Scientist: The target is 7,8-dihydroneopterin aldolase from Betaproteobacteria, a folate biosynthesis enzyme.

Target sequence: MNNQIFISNLVVPITIGVPDWERAIPQSLFIDLNIILKKKDAFNSDNLEDTIDYGAVIELIKSLAETNKDTLLESFGEKIASKILQDYPAQSLTLKISKKKIITDADFVGIIINRSI

Starting antibody Fv: VH: DVKLQESGGGSVKLGGSLKLSCVVSGFTFSDYYMSWVRQTPEKRLELVAVINTDGSKTYYPDNVKGRFTISRDNAENTLYLQMSSLKSEDTALYYCARSRQLHAGIDYWGQGTSVTVSS VL: DIQLTQSPASLAVSLGQRATISCRASQSVDYEGLSYMHWYQHKPGQPPKLLIKYATELVSGVPARFSGSGSGTDFTLNIHPVEEEDTATYYCQHTLKLPFTFGGGTKLEIK

Structure prediction before any mutation:
């Protein structure tokens, strides 16, 4: 397994689903992301093209959340995964998207997407 | 380039009616929440109305509810504010405002259109 | 409704110094780890411009001399170093729940 970068507990505001509009509270998603780099020696080269700027990935995720319209959590997650694999030197990724559920026995519910080139 | 252009302001007597328009360009209008925000002569900013992306949901604060109607025509890239039963406190500069999400801040404002309500 | 109180109502700051503008909310505007507080710059003859979103996040294209801080009920906009073009009125706004409200504004002048 090649070296990887990660983002842990990224909080993004989003609109997803169809809540009671006038009494709506904001929605947040909690995102964990691991990306396996294409090049085995990416950490040895000191070359930006061989690694991934996690700041840029965070801004990509926030931008996708800001323009999100009436999509399922799964659809939103697939969009993130596809864009990262398309635009960055990533071999594979694991993307976990969680929602906080106050009225259940679980603290969070969500999905995990595994994608490879 | 994002552009929001308000029009339809003017002088109107107490109890009168006026319809404001905001023509937009440079973005996919149907993807965005829209609002009207007014600036009073005292320079206070007040939310006047909010509308969701397809126009199915609207919100009005109590002081304009029942008198103002926000609407949108996504095919014509135009936001509207129909005002009726106008009061002196409705005198303001009315801004068309764009937001990415309901709880997001306003990322673009128009130049505003002036409404004066006189006795 | 959540009320926002800005202070001071006006301030004059020497070129190159720090301007500090406060916004206090009547109840917390935090939810699930985010503060739903935003800052706008309004120059006469121009539309308002978003500077800071979610209390601390600098909007793309806004100079790094602008920064936001705070959480809960107490928020601050800092401008350092202050430049001539910063002469404007600054507004805070919360978007936690409807109706979204604005602070009364703070007028900044360069002396």
């Amino acid at each position: 397994m090649n070296n990887q970068i990660f983002i842990s507990n990224l909080v993004v505001p989003i609109t997803i689903g169809v809540p009671d509009w006038e009494r709506a509270i904001p929605q947040s998603l909690f995102i964990d992301l691991n990306i396996i780099l294409k090049k085995k020696d990416a950490f040895n080269s000191d070359n930006l093209e061989d690694t991934i700027d996690y700041g840029a990935v965070i801004e990509l995720i926030k931008s996708l959340a800001e323009t999100n319209k009436d999509t399922l959590l799964e659809s939103f997650g697939e969009k993130i995964a596809s864009k990262i694999l398309q635009d960055y030197p990533a071999q594979s990724l694991t993307l976990k998207i969680s929602k906080k559920k106050i009225i259940t026995d679980a603290d969070f519910v969500g999905i995990i997407i595994n994608r490879s080139i | 380039d994002v552009k929001l252009q308000e029009s339809g302001g003017g002088s109107v007597k107490l109890g009168g009616s006026l319809k404001l328009s905001c023509v937009v360009s440079g973005f996919t209008f149907s993807d965005y929440y829209m609002s009207w925000v007014r600036q009073t002569p005292e320079k206070r900013l007040e939310l006047v109305a909010v509308i969701n992306t397809d126009g199915s949901k609207t919100y009005y604060p109590d002081n304009v509810k029942g008198r103002f109607t926000i609407s949108r025509d996504n095919a014509e890239n135009t936001l509207y504010l129909q005002m009726s039963s106008l009061k002196s406190e409705d005198t303001a500069l009315y801004y068309c405002a764009r937001s990415r999400q309901l709880h997001a801040g306003i990322d673009y404002w128009g130049q505003g259109t002036s409404v004066t309500v006189s006795s | 409704d959540i009320q926002l109180t800005q202070s001071p109502a006006s301030l004059a700051v020497s070129l190159g110094q720090r301007a500090t503008i406060s916004c206090r909310a009547s109840q917390s505007v935090d939810y699930e780890g985010l503060s739903y507080m935003h800052w706008y710059q309004h120059k006469p003859g121009q539309p308002p411009k978003l500077l800071i979103k979610y209390a601390t996040e600098l909007v793309s294209g806004v100079p790094a001399r602008f920064s936001g801080s705070g959480s809960g009920t107490d928020f601050t906009l800092n401008i350092h170093p202050v430049e001539e073009e910063d002469t404007a009125t600054y507004y805070c706004q919360h978007t936690l729940k409807l109706p979204f409200t604005f602070g009364g504004g703070t007028k900044l002048e360069i002396k």

Where is the site?

Colleague: It spans the strand and loop from N9 to T15, the stretch from W21 to F30, the helix and loop from K62 to K69, and K100. Numbering is sequential along each chain; residues without a VH or VL label are the target's. All structures and binding effects here are computed, not measured.

Scientist: The first candidate has I to S at position 51 and L to M at position 102 in VH, plus L to K at position 34 in VL. VH I51 grazes W21, VH L102 packs against it, and VL L34 rests on V11 and P13. What happens?

Colleague: It is expected to be a much weaker binder than the start, which remains the incumbent. No reliable pose emerges. Lysine may suit the nonpolar V11 and P13 poorly, but no edit is isolated.

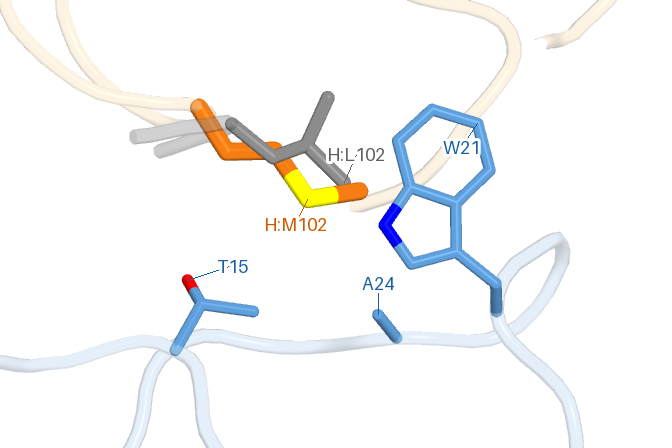
VH L to M at position 102 near target T15, W21 and A24, with the old side chain gray, the new orange and target residues blue. Dashes in these pictures mark polar contacts in a single prediction; the text follows the consensus of the predictions, so the two can differ.

Scientist: What about VH R to N at position 100, with Y to I at position 36 and E to D at position 57 in VL? VH R100 packs and pairs with E66, VL Y36 touches P26, and VL E57 pairs with K62.

Colleague: That is expected to be a weaker binder, with no dependable pose. All three side chains shrink, so they may fall short of their partners.

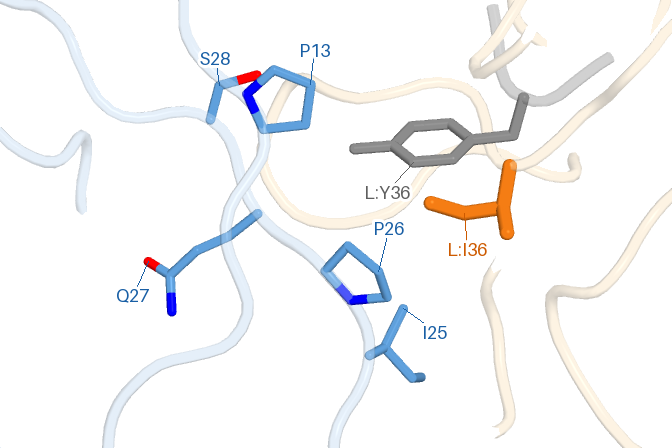
VL Y to I at position 36 near target P13, P26 and S28.

Scientist: VL E57 lies near the like-charged E59 as well as pairing with K62. And E to K at position 57?

Colleague: A weaker binder is expected. The lysine faces K62's positive charge, while VH N52 loses W21 and VL E32 loses K100. Pairing with K62 seems to matter more than escaping E59.

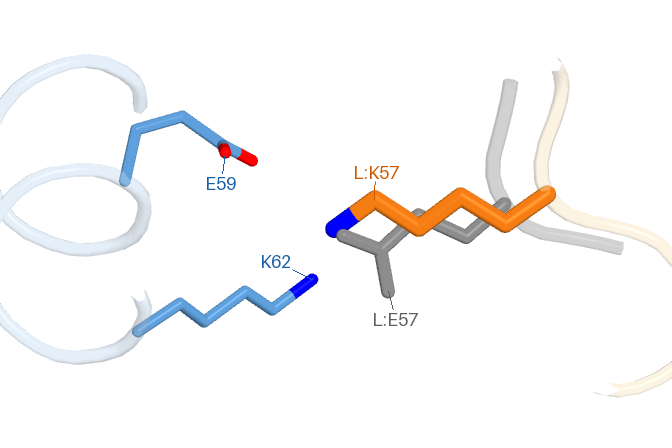
VL E to K at position 57 beside target E59 and K62.

Scientist: VH Q101 hydrogen-bonds to T15 and the backbone of A65 and E66, and packs on E66. How does Q to K at position 101 fare?

Colleague: It is expected to be a far weaker binder, and its placement is uncertain. Glutamine's amide both donates and accepts hydrogen bonds; lysine only donates, so it probably cannot sustain that network.

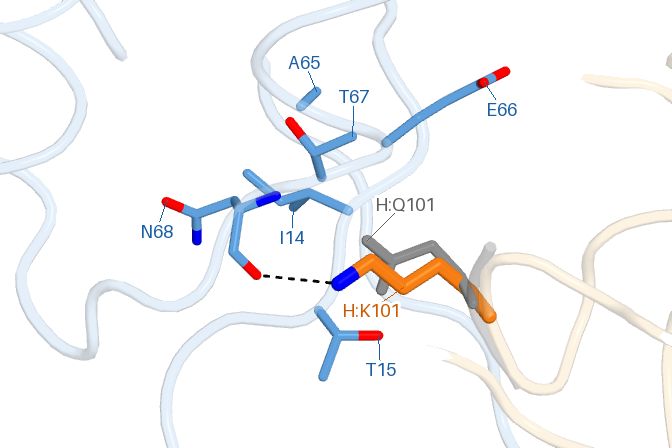
VH Q to K at position 101 near target T15, A65 and E66.

Scientist: Now take Y to K at position 33 and V to I at position 50 in VH, with VL L to V at position 98. Both original VH residues pack on W21, which VL L98 only brushes.

Colleague: Expect a comparable binder, so the incumbent stays. Both replacements in VH still meet W21, and VL V98 skims E22. Lysine's hydrocarbon stem may substitute for the ring here.

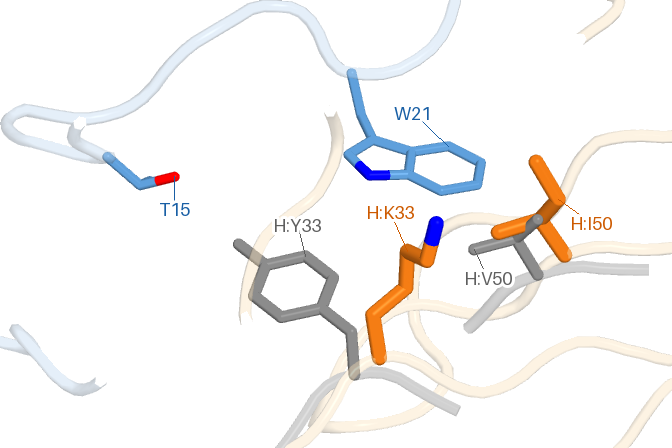
VH Y to K at position 33 and V to I at position 50 near target T15 and W21.

Scientist: VH D31 forms a salt bridge with K69. What does D to S at position 31 do?

Colleague: Predicted binding is about the same, and the edit is left behind. Serine hydrogen-bonds to K69, suggesting a neutral polar partner suffices.

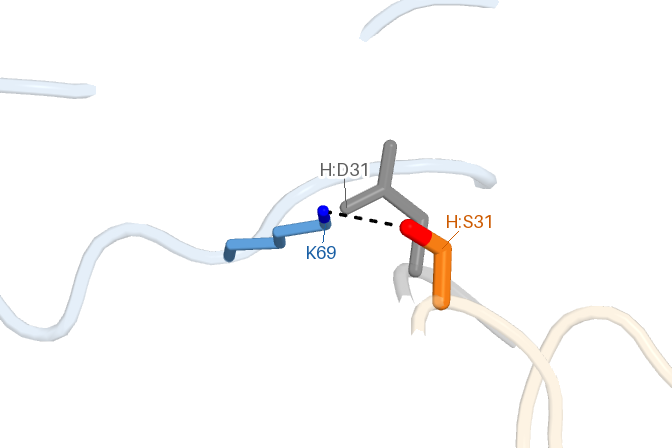
VH D to S at position 31 beside target K69.

Scientist: VL Y31 lies against I25 and P26. What about Y to H at position 31?

Colleague: This is expected to be a stronger binder and becomes the incumbent. Histidine keeps a ring against P26 and adds a hydrogen bond to its backbone, which plausibly explains the gain.

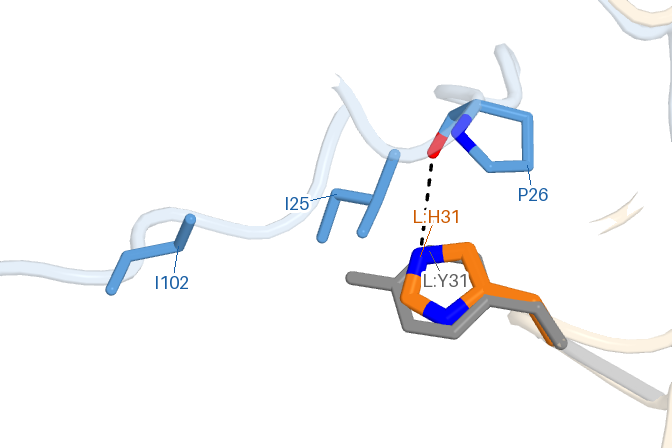
VL Y to H at position 31 near target I25, P26 and I102.

Scientist: VH H103 also packs on I25 and P26. And H to E at position 103?

Colleague: A much weaker binder is expected, without a trustworthy pose. Replacing a ring with a carboxylate against nonpolar residues probably sacrifices packing and strips water from a charge.

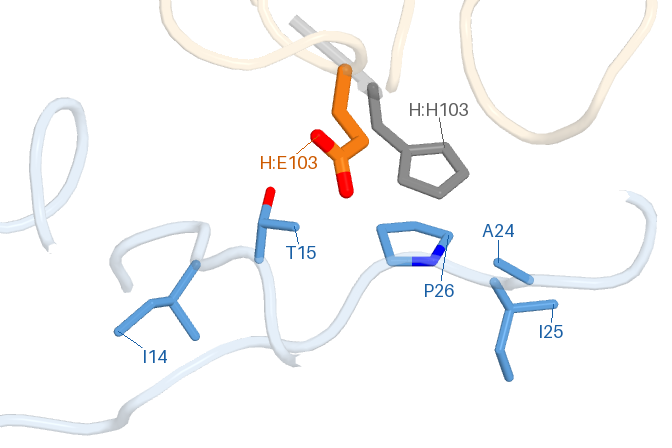
VH H to E at position 103, laid onto the earlier design's pose, near target A24, I25 and P26.

Scientist: Consider VL L to I at position 34, where leucine covers V11 and P13.

Colleague: It is expected to bind about as well as the incumbent, and is not kept. Isoleucine adds V12, VL E32 reaches F30, and VH T58 gains a backbone hydrogen bond to W21. Extra contacts need not improve a prediction.

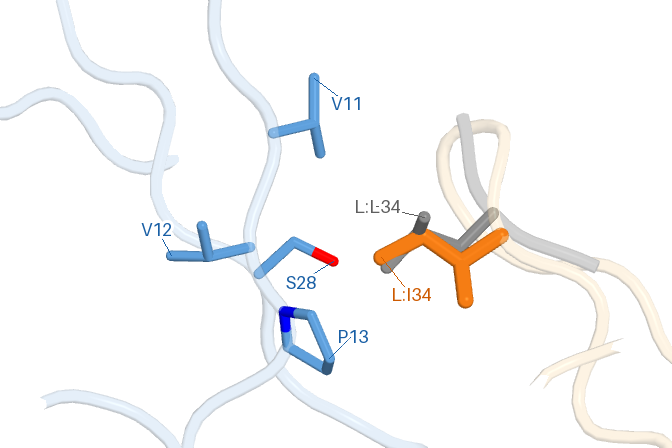
VL L to I at position 34 near target V11, V12 and P13.

Scientist: What of VL Y to K at position 36, where tyrosine rests on P26?

Colleague: That candidate is expected to be a far weaker binder, with no convincing pose. Aromatic rings stack well on proline. Neither lysine nor the earlier isoleucine offers one, though isoleucine came with other edits.

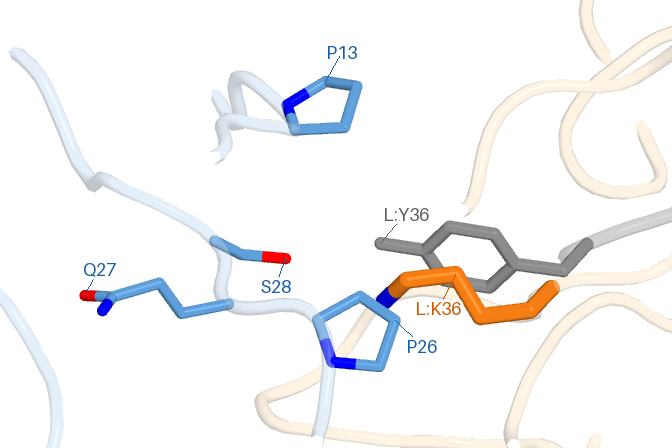
VL Y to K at position 36 near target P13, P26 and S28.

Scientist: Suppose VL takes G to E at position 33, L to I at position 34 and L to V at position 96. The glycine has no steady contact, VL L34 covers V11 and P13, and VL L96 touches P26.

Colleague: Together they are expected to make a stronger binder, and all enter the incumbent. VL E33 packs on V11, VL I34 retains both partners, and VL V96 only grazes P26. VH H103 gains A24, and VH T58 bonds to W21 through the backbone. Covering more of the strand may help, but isoleucine alone made little difference and the other edits are not separated.

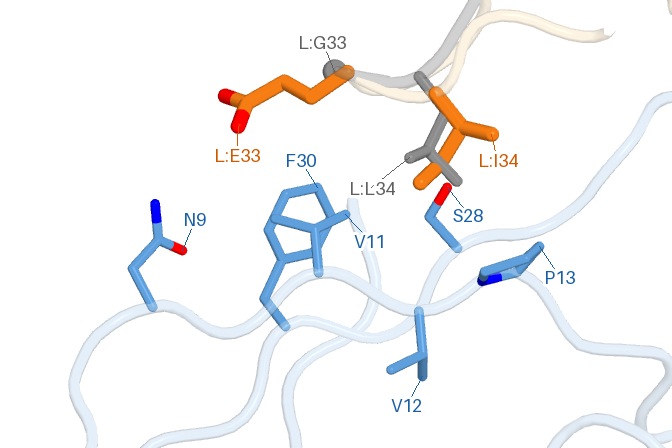
VL L to I at position 34 and G to E at position 33 near target V11, P13 and F30.

Scientist: How about N to D at position 52 and Y to L at position 59 in VH, plus VL L to F at position 98? VH N52 packs on W21, VH Y59 now hardly reaches it, and VL L98 has no stable partner.

Colleague: An equivalent binder is expected, leaving the incumbent in place. VH D52 still packs on W21, probably because its shape resembles asparagine's. The other two make no lasting contact.

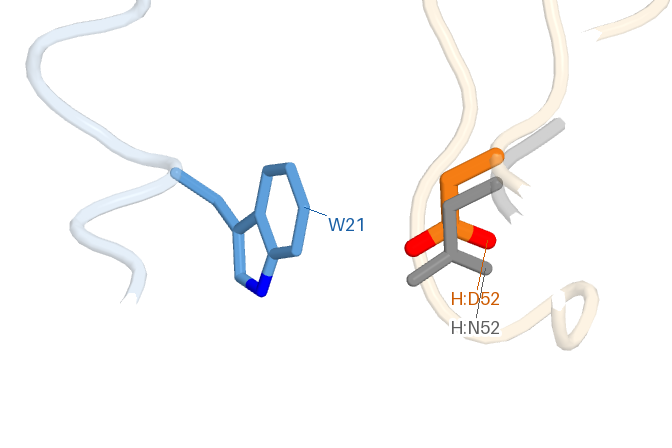
VH N to D at position 52 beside target W21.

Scientist: VL Y54 packs on P13. What follows from Y to R at position 54?

Colleague: It is expected to be a weaker binder. Arginine keeps P13 and adds a salt bridge to E66, but VL E33 loses V11, and VL E32 trades a backbone hydrogen bond to S28 for another kind. Those shifts may outweigh the added pairing.

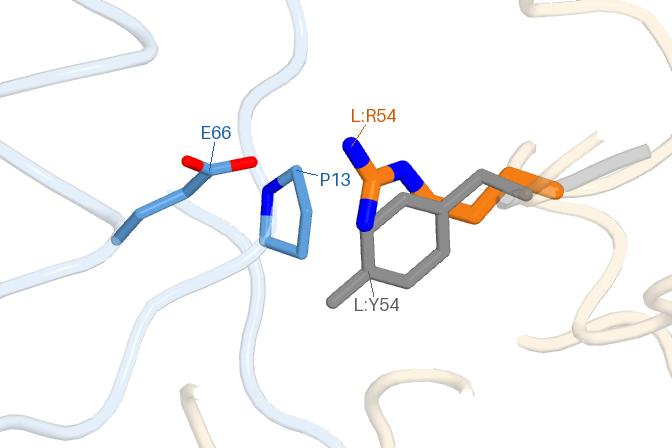
VL Y to R at position 54 near target P13 and E66.

Scientist: Take VH K to M at position 57, with E to Q at position 33 and I to W at position 34 in VL. The originals touch W21, V11, and V11 with P13, respectively.

Colleague: Expect a much weaker binder, with no well-defined pose. Tryptophan may crowd the strand, although either other edit could contribute.

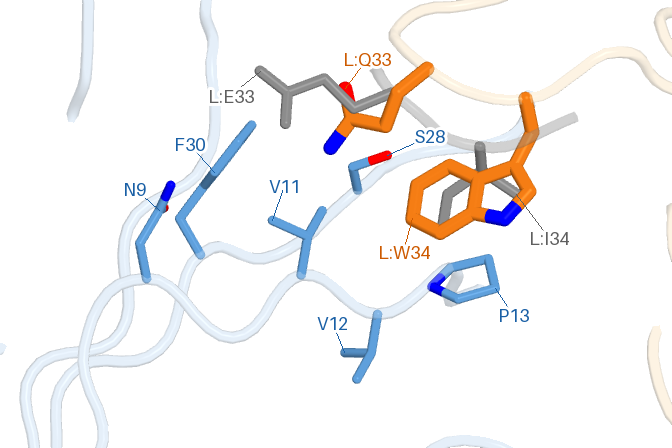
VL I to W at position 34 and E to Q at position 33 near target V11, P13 and F30.

Scientist: In the incumbent, VH R100 packs on E66 without a salt bridge. What about R to H at position 100?

Colleague: A stronger binder is expected, and it becomes the incumbent. Histidine still packs on E66. VL I34 gains V12, VL E57 packs on K62, and VH D31 exchanges its K69 salt bridge for a backbone hydrogen bond. A compact ring may let the neighbors settle, but the contacts give no clear cause.

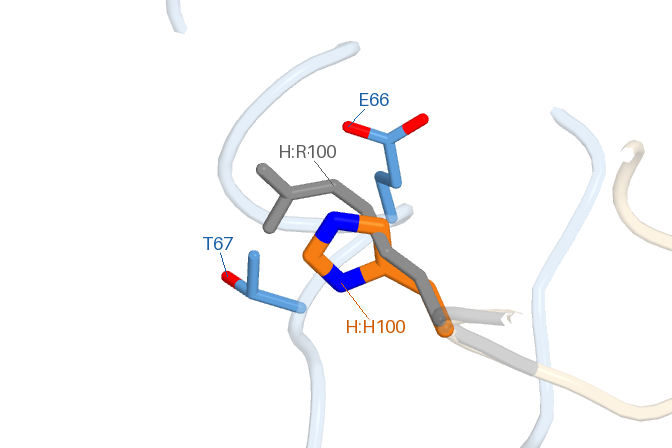
VH R to H at position 100 near target E66 and T67.

Scientist: Which design is best overall?

Colleague: That one, carrying VH H100 and VL H31, E33, I34 and V96. It is expected to be a far stronger binder than the start, with a confidently modelled interface.

Final sequences: VH: DVKLQESGGGSVKLGGSLKLSCVVSGFTFSDYYMSWVRQTPEKRLELVAVINTDGSKTYYPDNVKGRFTISRDNAENTLYLQMSSLKSEDTALYYCARSHQLHAGIDYWGQGTSVTVSS VL: DIQLTQSPASLAVSLGQRATISCRASQSVDHEEISYMHWYQHKPGQPPKLLIKYATELVSGVPARFSGSGSGTDFTLNIHPVEEEDTATYYCQHTVKLPFTFGGGTKLEIK

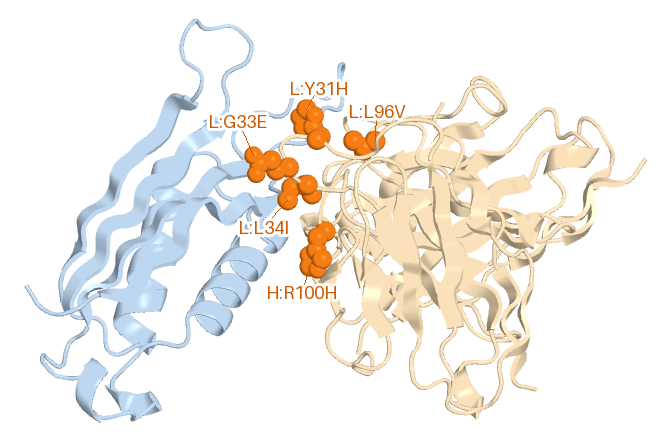
The whole final complex, with the target pale blue, the binder pale orange and side chains that differ from the start as orange spheres.

Scientist: So what does this target want?

Colleague: The predictions favor rings around P26: histidines at VH 103 and VL 31, which also bond to target backbone, and tyrosine at VL 36. They favor glutamine at VH 101 linking T15 to the A65 and E66 backbone, and histidine at VH 100 against E66. The V11 to P13 strand suits leucine or isoleucine at VL 34 and tyrosine at VL 54, while K62 suits glutamate at VL 57. W21 is cradled by VH 33, 52, 57 and 102, with some latitude at 33 and 52. Avoid lysine at VH 101, VL 36 or VL 57, glutamate at VH 103 and arginine at VL 54. Charge or bulk at VL 34 is suspect too, though seen only alongside other edits.